# Shaping a three-helix binder against the protease Prp

The surface this binder covers is mostly helical, with small and hydrophobic side chains mixed among polar and charged ones. It belongs to the target, the ribosomal processing cysteine protease Prp from Natranaerobius. Every structure and binding outcome here is computed, not measured.

Target sequence: MIQVEVYRKKGKICGFKVEGHADYAREGEDIVCAAISALSLTGVFASEKLCNLSKQITQPEEGLLSLEMPTGLDEQQQQTYEIILETVIIGIYETAKNYPDYINIEDEGGEYSWN

Starting binder, 74 residues: MSRFQERMLRFARNAVNGDPRDALAAFRLARQALRAMLERGNFSPEIREVIEEMIRALDALIPPLEEEVRRLDQ

This is the structural model for those sequences.
């Protein structure tokens, strides 16, 4: 089971964490985990391009991926980074629709409006 | 191959234990999810721009990986 945990402060997303299980995987679970990683990393690429961020984003540890809002951002950079984090989380929800037995998402304040 | 492409290929291959066929399948799943989001059409212009940028990144990654897979299938 892939576990996704979304972090929010006062309703605004500030990060998320993805953990894969080292269990015997169901058919295609490792591919789904890699797809979530690809969504997260393309989100990192978008942050570098759209937020003019330096390359301060570190590689995730083995079996663990997390993205957290960097410190030192100005207000516009923070707003753009929030949008990128939300977009990645929405992409993970979209992936989960096709693999509901593979992905569990914990998002406490977190019904994002799809409208 | 850009530095972004190298980072993405390395990370995705590690996630699937180095199998390029599984990495390709993973990138295609991610792109499919993003394309499905665009088809729904309910996002702000800011979110839509991010989706499109993420799709462009995957569109740059998939053809070199497809070529690598073709070479392995000789």
């Amino acid at each position: 089971m892939i576990q996704v945990e979304v972090y929010r402060k006062k309703g605004k997303i500030c990060g998320f964490k993805v953990e894969g299980h080292a269990d015997y995987a169901r058919e295609g679970e490792d591919i789904v985990c890699a797809a979530i990683s690809a969504l997260s990393l393309t989100g990192v690429f978008a942050s570098e391009k759209l937020c003019n961020l330096s390359k301060q984003i570190t590689q995730p540890e083995e079996g663990l991926l997390s993205l957290e809002m960097p410190t030192g951002l100005d207000e516009q950079q923070q707003q753009t980074y929030e949008i990128i984090l939300e977009t990645v989380i929405i992409g993970i929800y979209e992936t989960a629709k096709n693999y509901p037995d593979y992905i569990n998402i914990e998002d406490e304040g977190g019904e994002y409006s799809w409208n | 191959m850009s530095r972004f492409q190298e980072r993405m290929l390395r990370f995705a291959r590690n996630a699937v234990n180095g199998d390029p066929r599984d990495a390709l399948a993973a990138f295609r799943l991610a792109r499919q999810a993003l394309r499905a989001m665009l088809e729904r059409g309910n996002f702000s212009p800011e979110i839509r721009e991010v989706i499109e940028e993420m799709i462009r990144a995957l569109d740059a990654l998939i053809p070199p990986l497809e070529e690598e897979v073709r070479r392995l299938d000789q």

Each round mutates the binder and compares it with the baseline, the best design so far.

## 1. Positions 11 and 26

Binder F11 rests on target S37 and L41, and A26 on target I31, A34 and A35. Do F to Q at position 11 and A to I at position 26 make the binder less effective? Yes, far less, the prediction says, and no reliable pose emerges. Lost hydrophobic packing or crowding could be responsible.

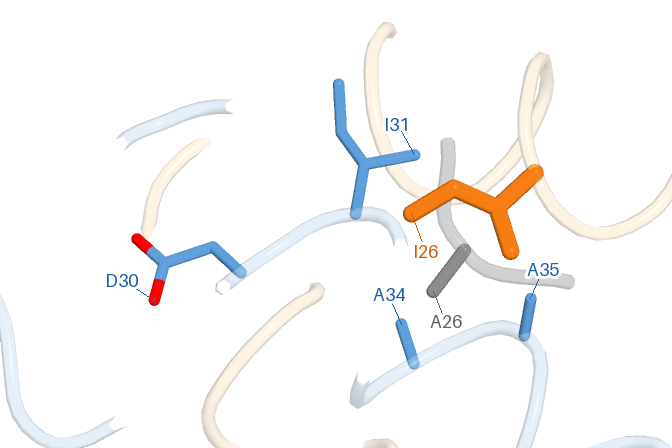
A to I at position 26 near target I31, A34 and A35, with the old side chain gray, the new one orange and the target's residues blue. Here and below, any dashes link polar atoms that lie close in one sampled model; the text counts only contacts that most of the models share.

## 2. Positions 15 and 61

Binder A15 touches target A34, while L61 has no lasting contact. How do A to T at position 15 and L to P at position 61 affect the bound state? It is predicted to be stabilised, and both join the baseline. T15 only grazes target A34 and P61 makes no steady contact, so their contacts don't explain the gain.

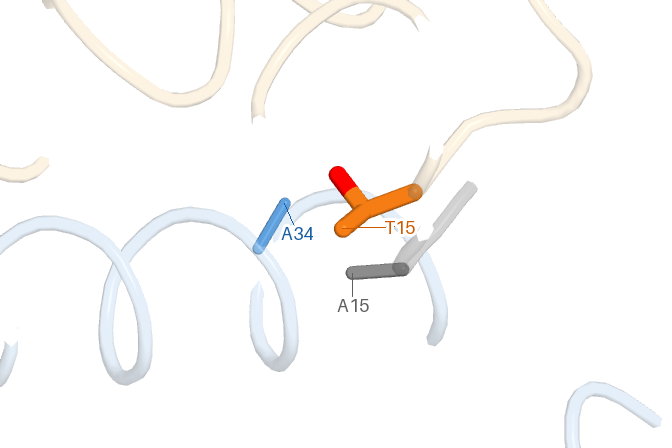
A to T at position 15, beside target A34.

## 3. Positions 4 and 11

Binder F4 lies on target F45, and F11 on target S37, A38 and L41. Would I regret ordering F to H at position 4 with F to L at position 11? Not really: predicted binding is about unchanged, and the baseline stays. H4 keeps target F45 and hydrogen-bonds to E48. L11 retains target S37 and L41, suggesting that a hydrophobic side chain there need not be aromatic.

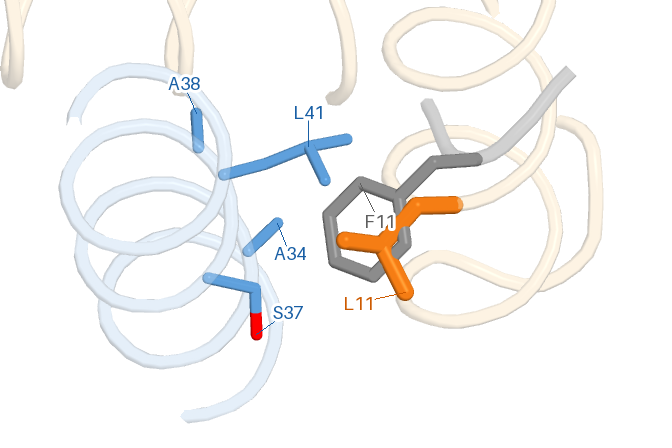
F to L at position 11, with target S37, A38 and L41.

## 4. Positions 30 and 61

Binder A30 sits against target A35 and L39; P61 has no steady partner. Before I order A to T at position 30 and P to F at position 61, do they hurt? Yes, predicted binding suffers badly, with no trustworthy pose. Branched threonine may not fit alanine's space, though position 61 could also contribute.

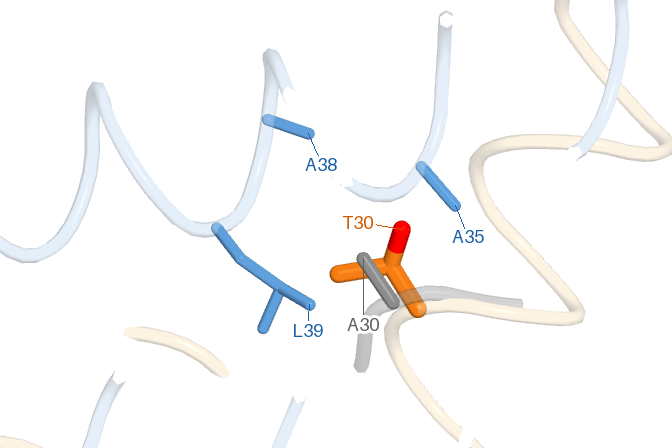
A to T at position 30, with target A35, A38 and L39.

## 5. Positions 22 and 37

Binder D22 touches target I31 near the like-charged D30, and M37 covers target T87 and I90. Is binding enhanced by D to H at position 22 and M to S at position 37? No, it is predicted to be essentially unaltered, so neither is kept. H22 hydrogen-bonds to target D30, while S37 just brushes target I90 and E94. Relieved repulsion may offset lost packing.

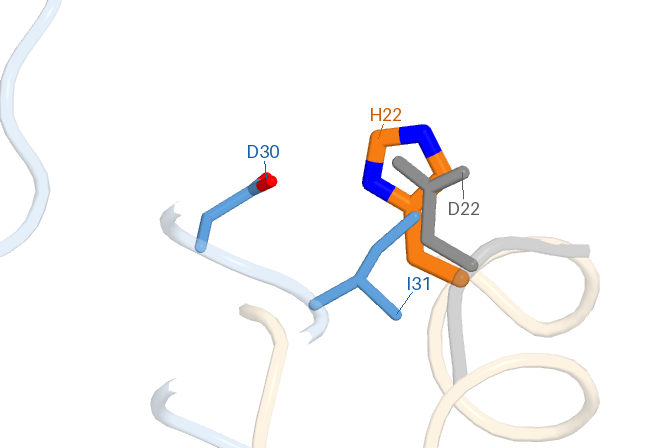
D to H at position 22, beside target D30 and I31.

## 6. Positions 7 and 50

Binder R7 has no steady contact in this baseline, and V50 meets target I83 and I84. Do R to K at position 7 and V to A at position 50 weaken the binder? Yes, greatly in the prediction, which finds no dependable pose. Alanine may be too short to cover those isoleucines.

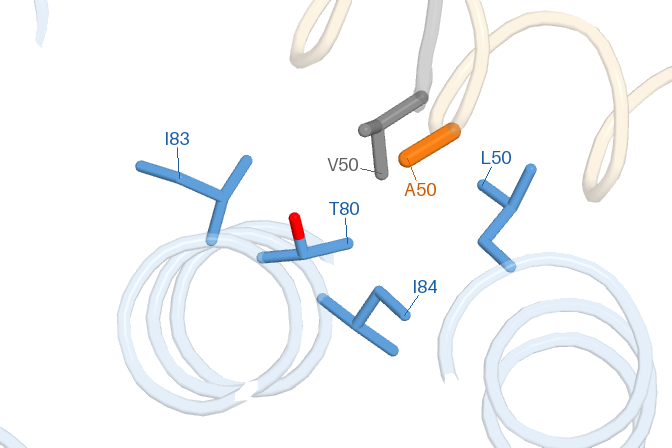
V to A at position 50, with target I83 and I84.

## 7. Positions 4 and 43

Binder F4 contacts target F45, and F43 contacts target W114. What do F to E at position 4 and F to Y at position 43 do to the bound state? They are predicted to stabilise it, and both are carried forward. Each keeps its partner, while binder M8 gains target T42 and binder E46 hydrogen-bonds to target Q76. The benefit may come from this wider settling.

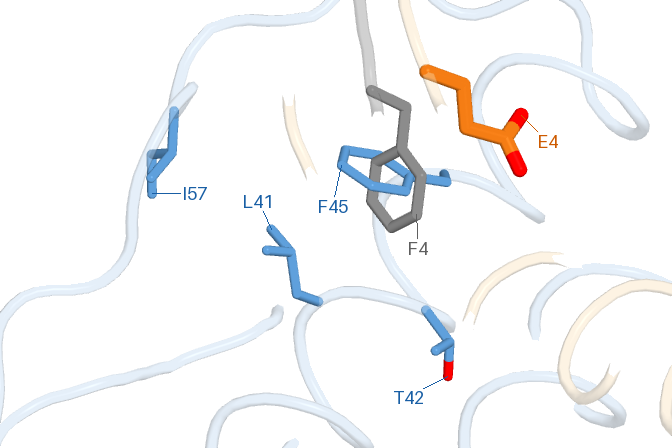
F to E at position 4, near target L41, T42 and F45.

## 8. Positions 16 and 47

Binder V16 touches target D30, and I47 touches target I83 and W114. Would I regret V to T at position 16 with I to M at position 47? Probably: predicted binding gets worse. T16 only skims target A34, and M47 gives up target W114 for E86 and T87. Either shift could be costly.

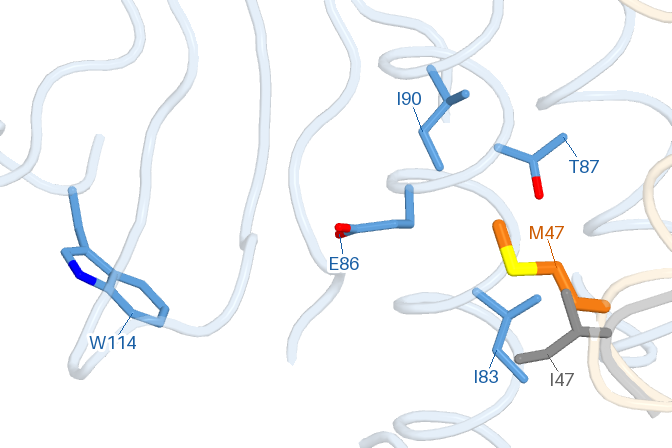
I to M at position 47, with target I83, E86, T87 and W114.

## 9. Positions 16 and 17

Binder V16 still meets target D30, while N17 has no regular contact. Does V to T at position 16 hurt alongside N to R at position 17? Yes, modelled binding suffers. T16 grazes target D30 and A34, and R17 grazes target Y24. Two setbacks with threonine suggest valine suits this loop better, although neither isolates it.

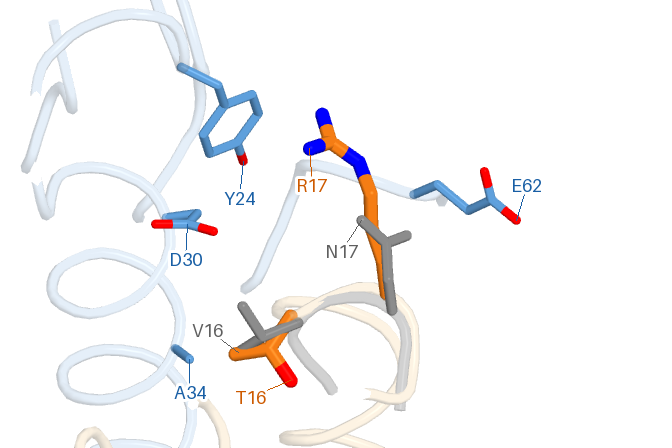
V to T at position 16 and N to R at position 17, near target Y24, D30 and A34.

## 10. Positions 11 and 27

Binder F11 spans target S37, A38, L41 and P60, and F27 covers target A38. Do F to D at position 11 and F to V at position 27 enhance binding? No, predicted binding is sharply diminished. D11 keeps only target L41, and V27 loses steady contact. Both likely leave nonpolar surface uncovered.

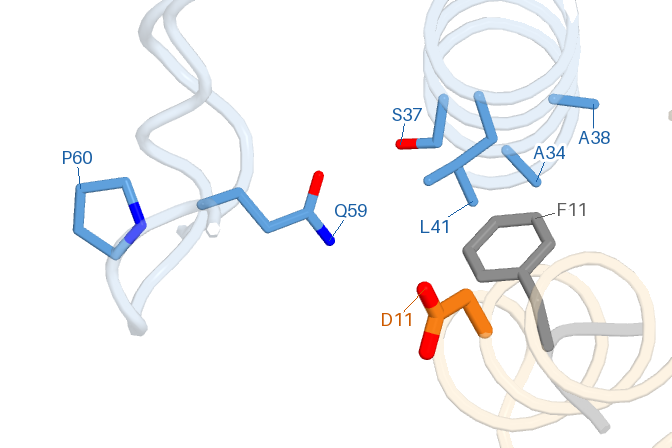
F to D at position 11, with target S37, A38, L41 and P60.

## 11. Positions 53 and 54

Binder E53 forms a salt bridge with target K49, and M54 lies against target T42, A46 and T87. Is the binder less effective with E to D at position 53 and M to Y at position 54? Yes, much less, by prediction. The shorter D53 loses the bridge. Y54 adds target V88, but its rigid ring may fit poorly.

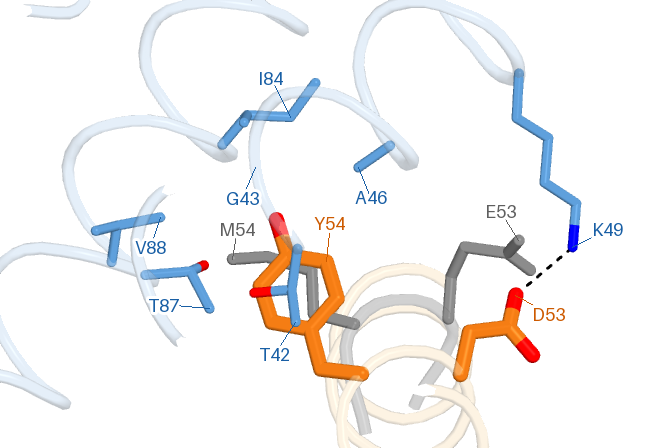
M to Y at position 54 and E to D at position 53, with target T42, A46, K49, T87 and V88.

## 12. Positions 4 and 33

Binder E4 touches target F45, and A33 faces target G91. How does the bound state respond to E to D at position 4 and A to F at position 33? It is strongly destabilised in the model, with no credible pose. A ring may overcrowd the close approach that glycine allows, though the shorter acid could matter too.

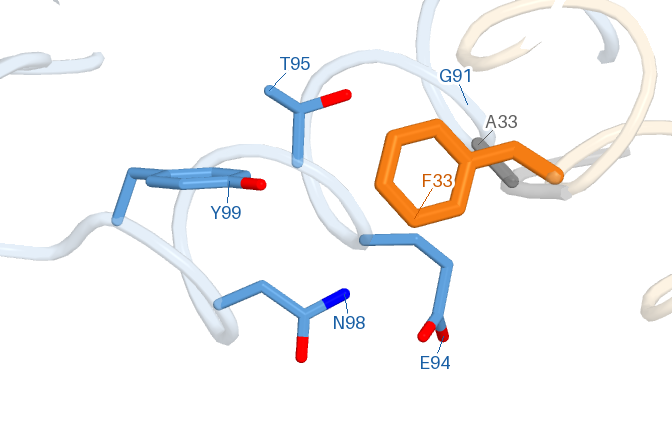
A to F at position 33, near target G91, E94 and T95.

## 13. Positions 34 and 57

Binder L34 touches target L39, and A57 touches target T42. Would I regret L to F at position 34 with A to I at position 57? No, predicted binding improves, and this becomes the baseline. F34 reaches target L39, T42, T87 and G91, bridging two helices, while I57 meets target F45 and A46. Together they probably fill spare room with hydrophobic bulk.

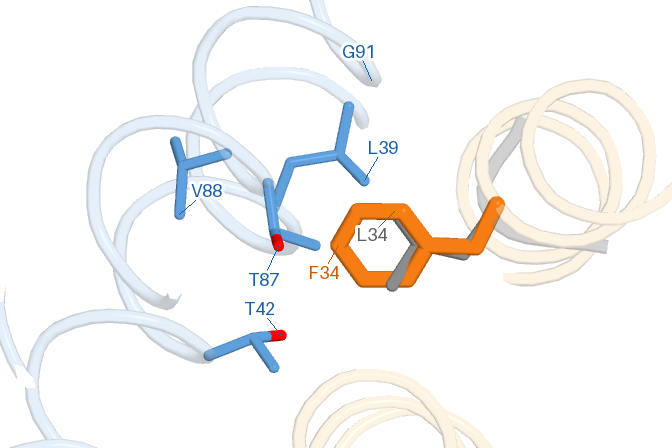
L to F at position 34, among target L39, T42, T87 and G91.

## 14. Positions 15 and 33

Binder T15 grazes target A34, and A33 sits on target G91. Do T to W at position 15 and A to K at position 33 hurt binding? Yes, severely, according to the prediction. W15 reaches target C33, S37 and G63, while K33 trades target G91 for E94, T95 and a hydrogen bond to N98. Their bulk may displace the binder despite these new contacts.

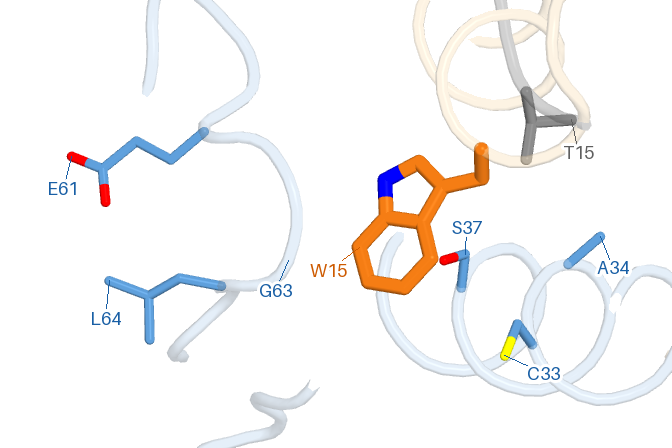
T to W at position 15 near target C33, S37 and G63, with the old binder laid onto the new pose.

## 15. Positions 27 and 54

Binder F27 covers target A38, and M54 meets target T42, I84 and T87. Is binding enhanced by F to M at position 27 and M to Q at position 54? No, the prediction is essentially unaltered, and the baseline stands. M27 keeps target A38; Q54 keeps target T42 and hydrogen-bonds to T87. Long, flexible, uncharged replacements seem tolerable here.

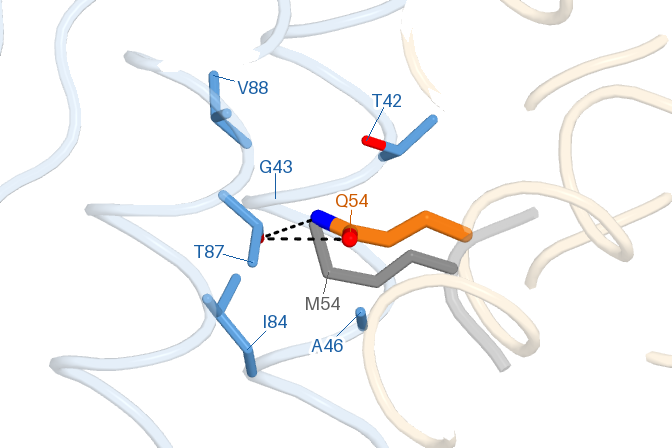
M to Q at position 54, with target T42, I84 and T87.

## 16. Positions 26 and 57

Binder A26 nestles against target I31, A34 and A35, and I57 against target F45 and A46. Do A to I at position 26 and I to A at position 57 make binding less effective? Yes, the predicted loss is large. I26 loses target A35, and A57 falls back to target T42. Earlier baselines managed with A57, which points toward crowding at 26.

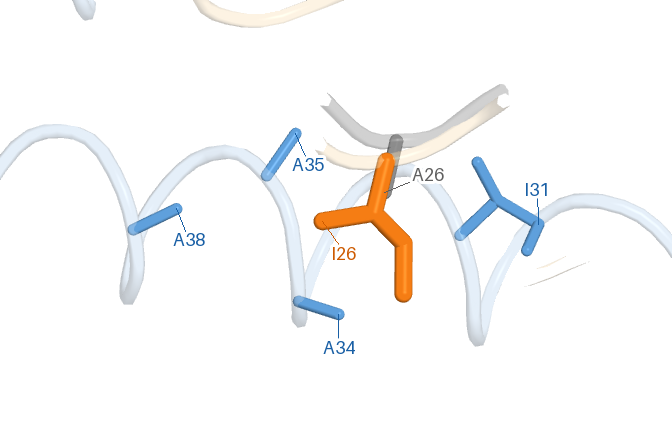
A to I at position 26, with target I31, A34 and A35.

## 17. Positions 11 and 26

Binder F11 covers target S37, A38 and L41, and A26 meets target I31, A34 and A35. What happens to the bound state with F to E at position 11 and A to V at position 26? It is predicted to be heavily destabilised. E11 merely brushes target L41 and Q59, while V26 keeps alanine's partners. Lost packing at 11 is a likely cause, though valine may also fit badly.

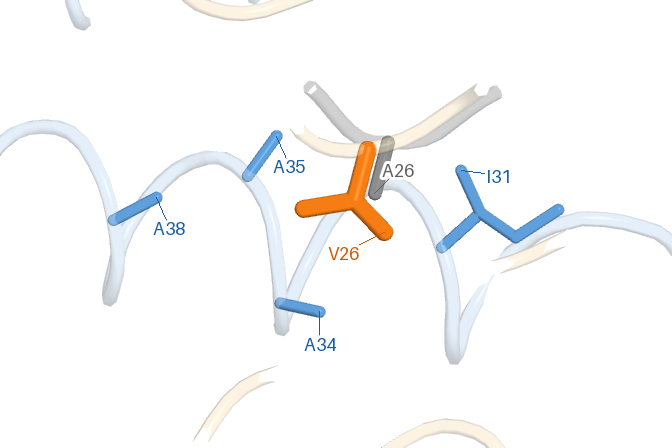
A to V at position 26, with target I31, A34 and A35.

## 18. Positions 47 and 54

Binder I47 touches target I83 and W114, and M54 touches target T42, I84 and T87. Would I regret I to D at position 47 with M to D at position 54? Probably: predicted binding gets far worse. D47 hardly reaches target I83, and D54 keeps only target T42. Short, charged side chains likely pay to shed water here without a compensating partner.

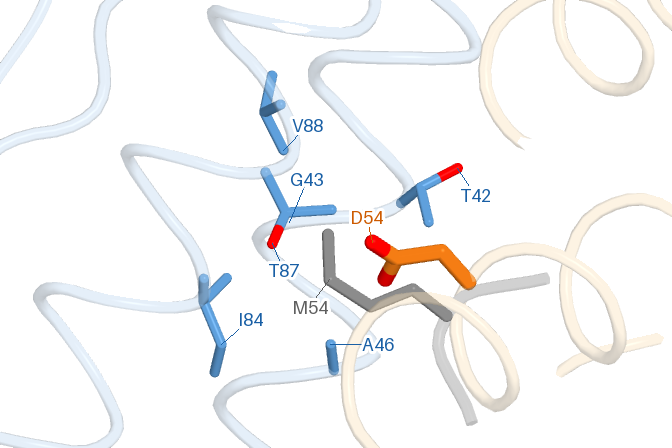
M to D at position 54, with target T42, I84 and T87.

## What this target wants

The best design comes from round 13 and carries the mutations of rounds 2, 7 and 13. Its modelled interface is confident, and it is predicted to bind far better than the start.

Final binder: MSREQERMLRFARNTVNGDPRDALAAFRLARQAFRAMLERGNYSPEIREVIEEMIRILDAPIPPLEEEVRRLDQ

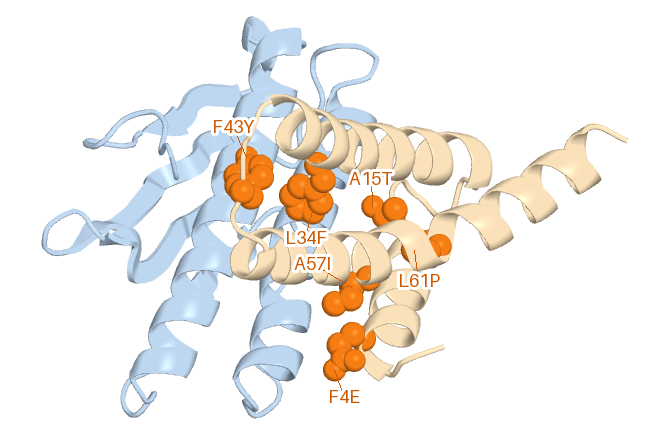
The final complex, with the target pale blue, the binder pale orange and side chains that differ from the start as orange spheres.

Mutations came in pairs, so preferences at single positions are inferences. The predictions favor a hydrophobic centre: binder F34 between the target's helices, I57 on target F45 and A46, and V50 and I47 on target I83. Binder position 11 suits F or L against target S37 and L41, position 27 suits F or M over target A38, and position 54 suits a flexible, uncharged M or Q near target T42 and T87.

Where the helices approach closely, the predictions favor alanine at binder positions 26, 30 and 33. Around the rim, they support keeping binder V16, and E53 with the reach to pair with target K49. Every variant that enlarges those alanines, puts Q, D or E at position 11, or places aspartate at 47 and 54 is predicted to bind far worse, making these the changes to avoid.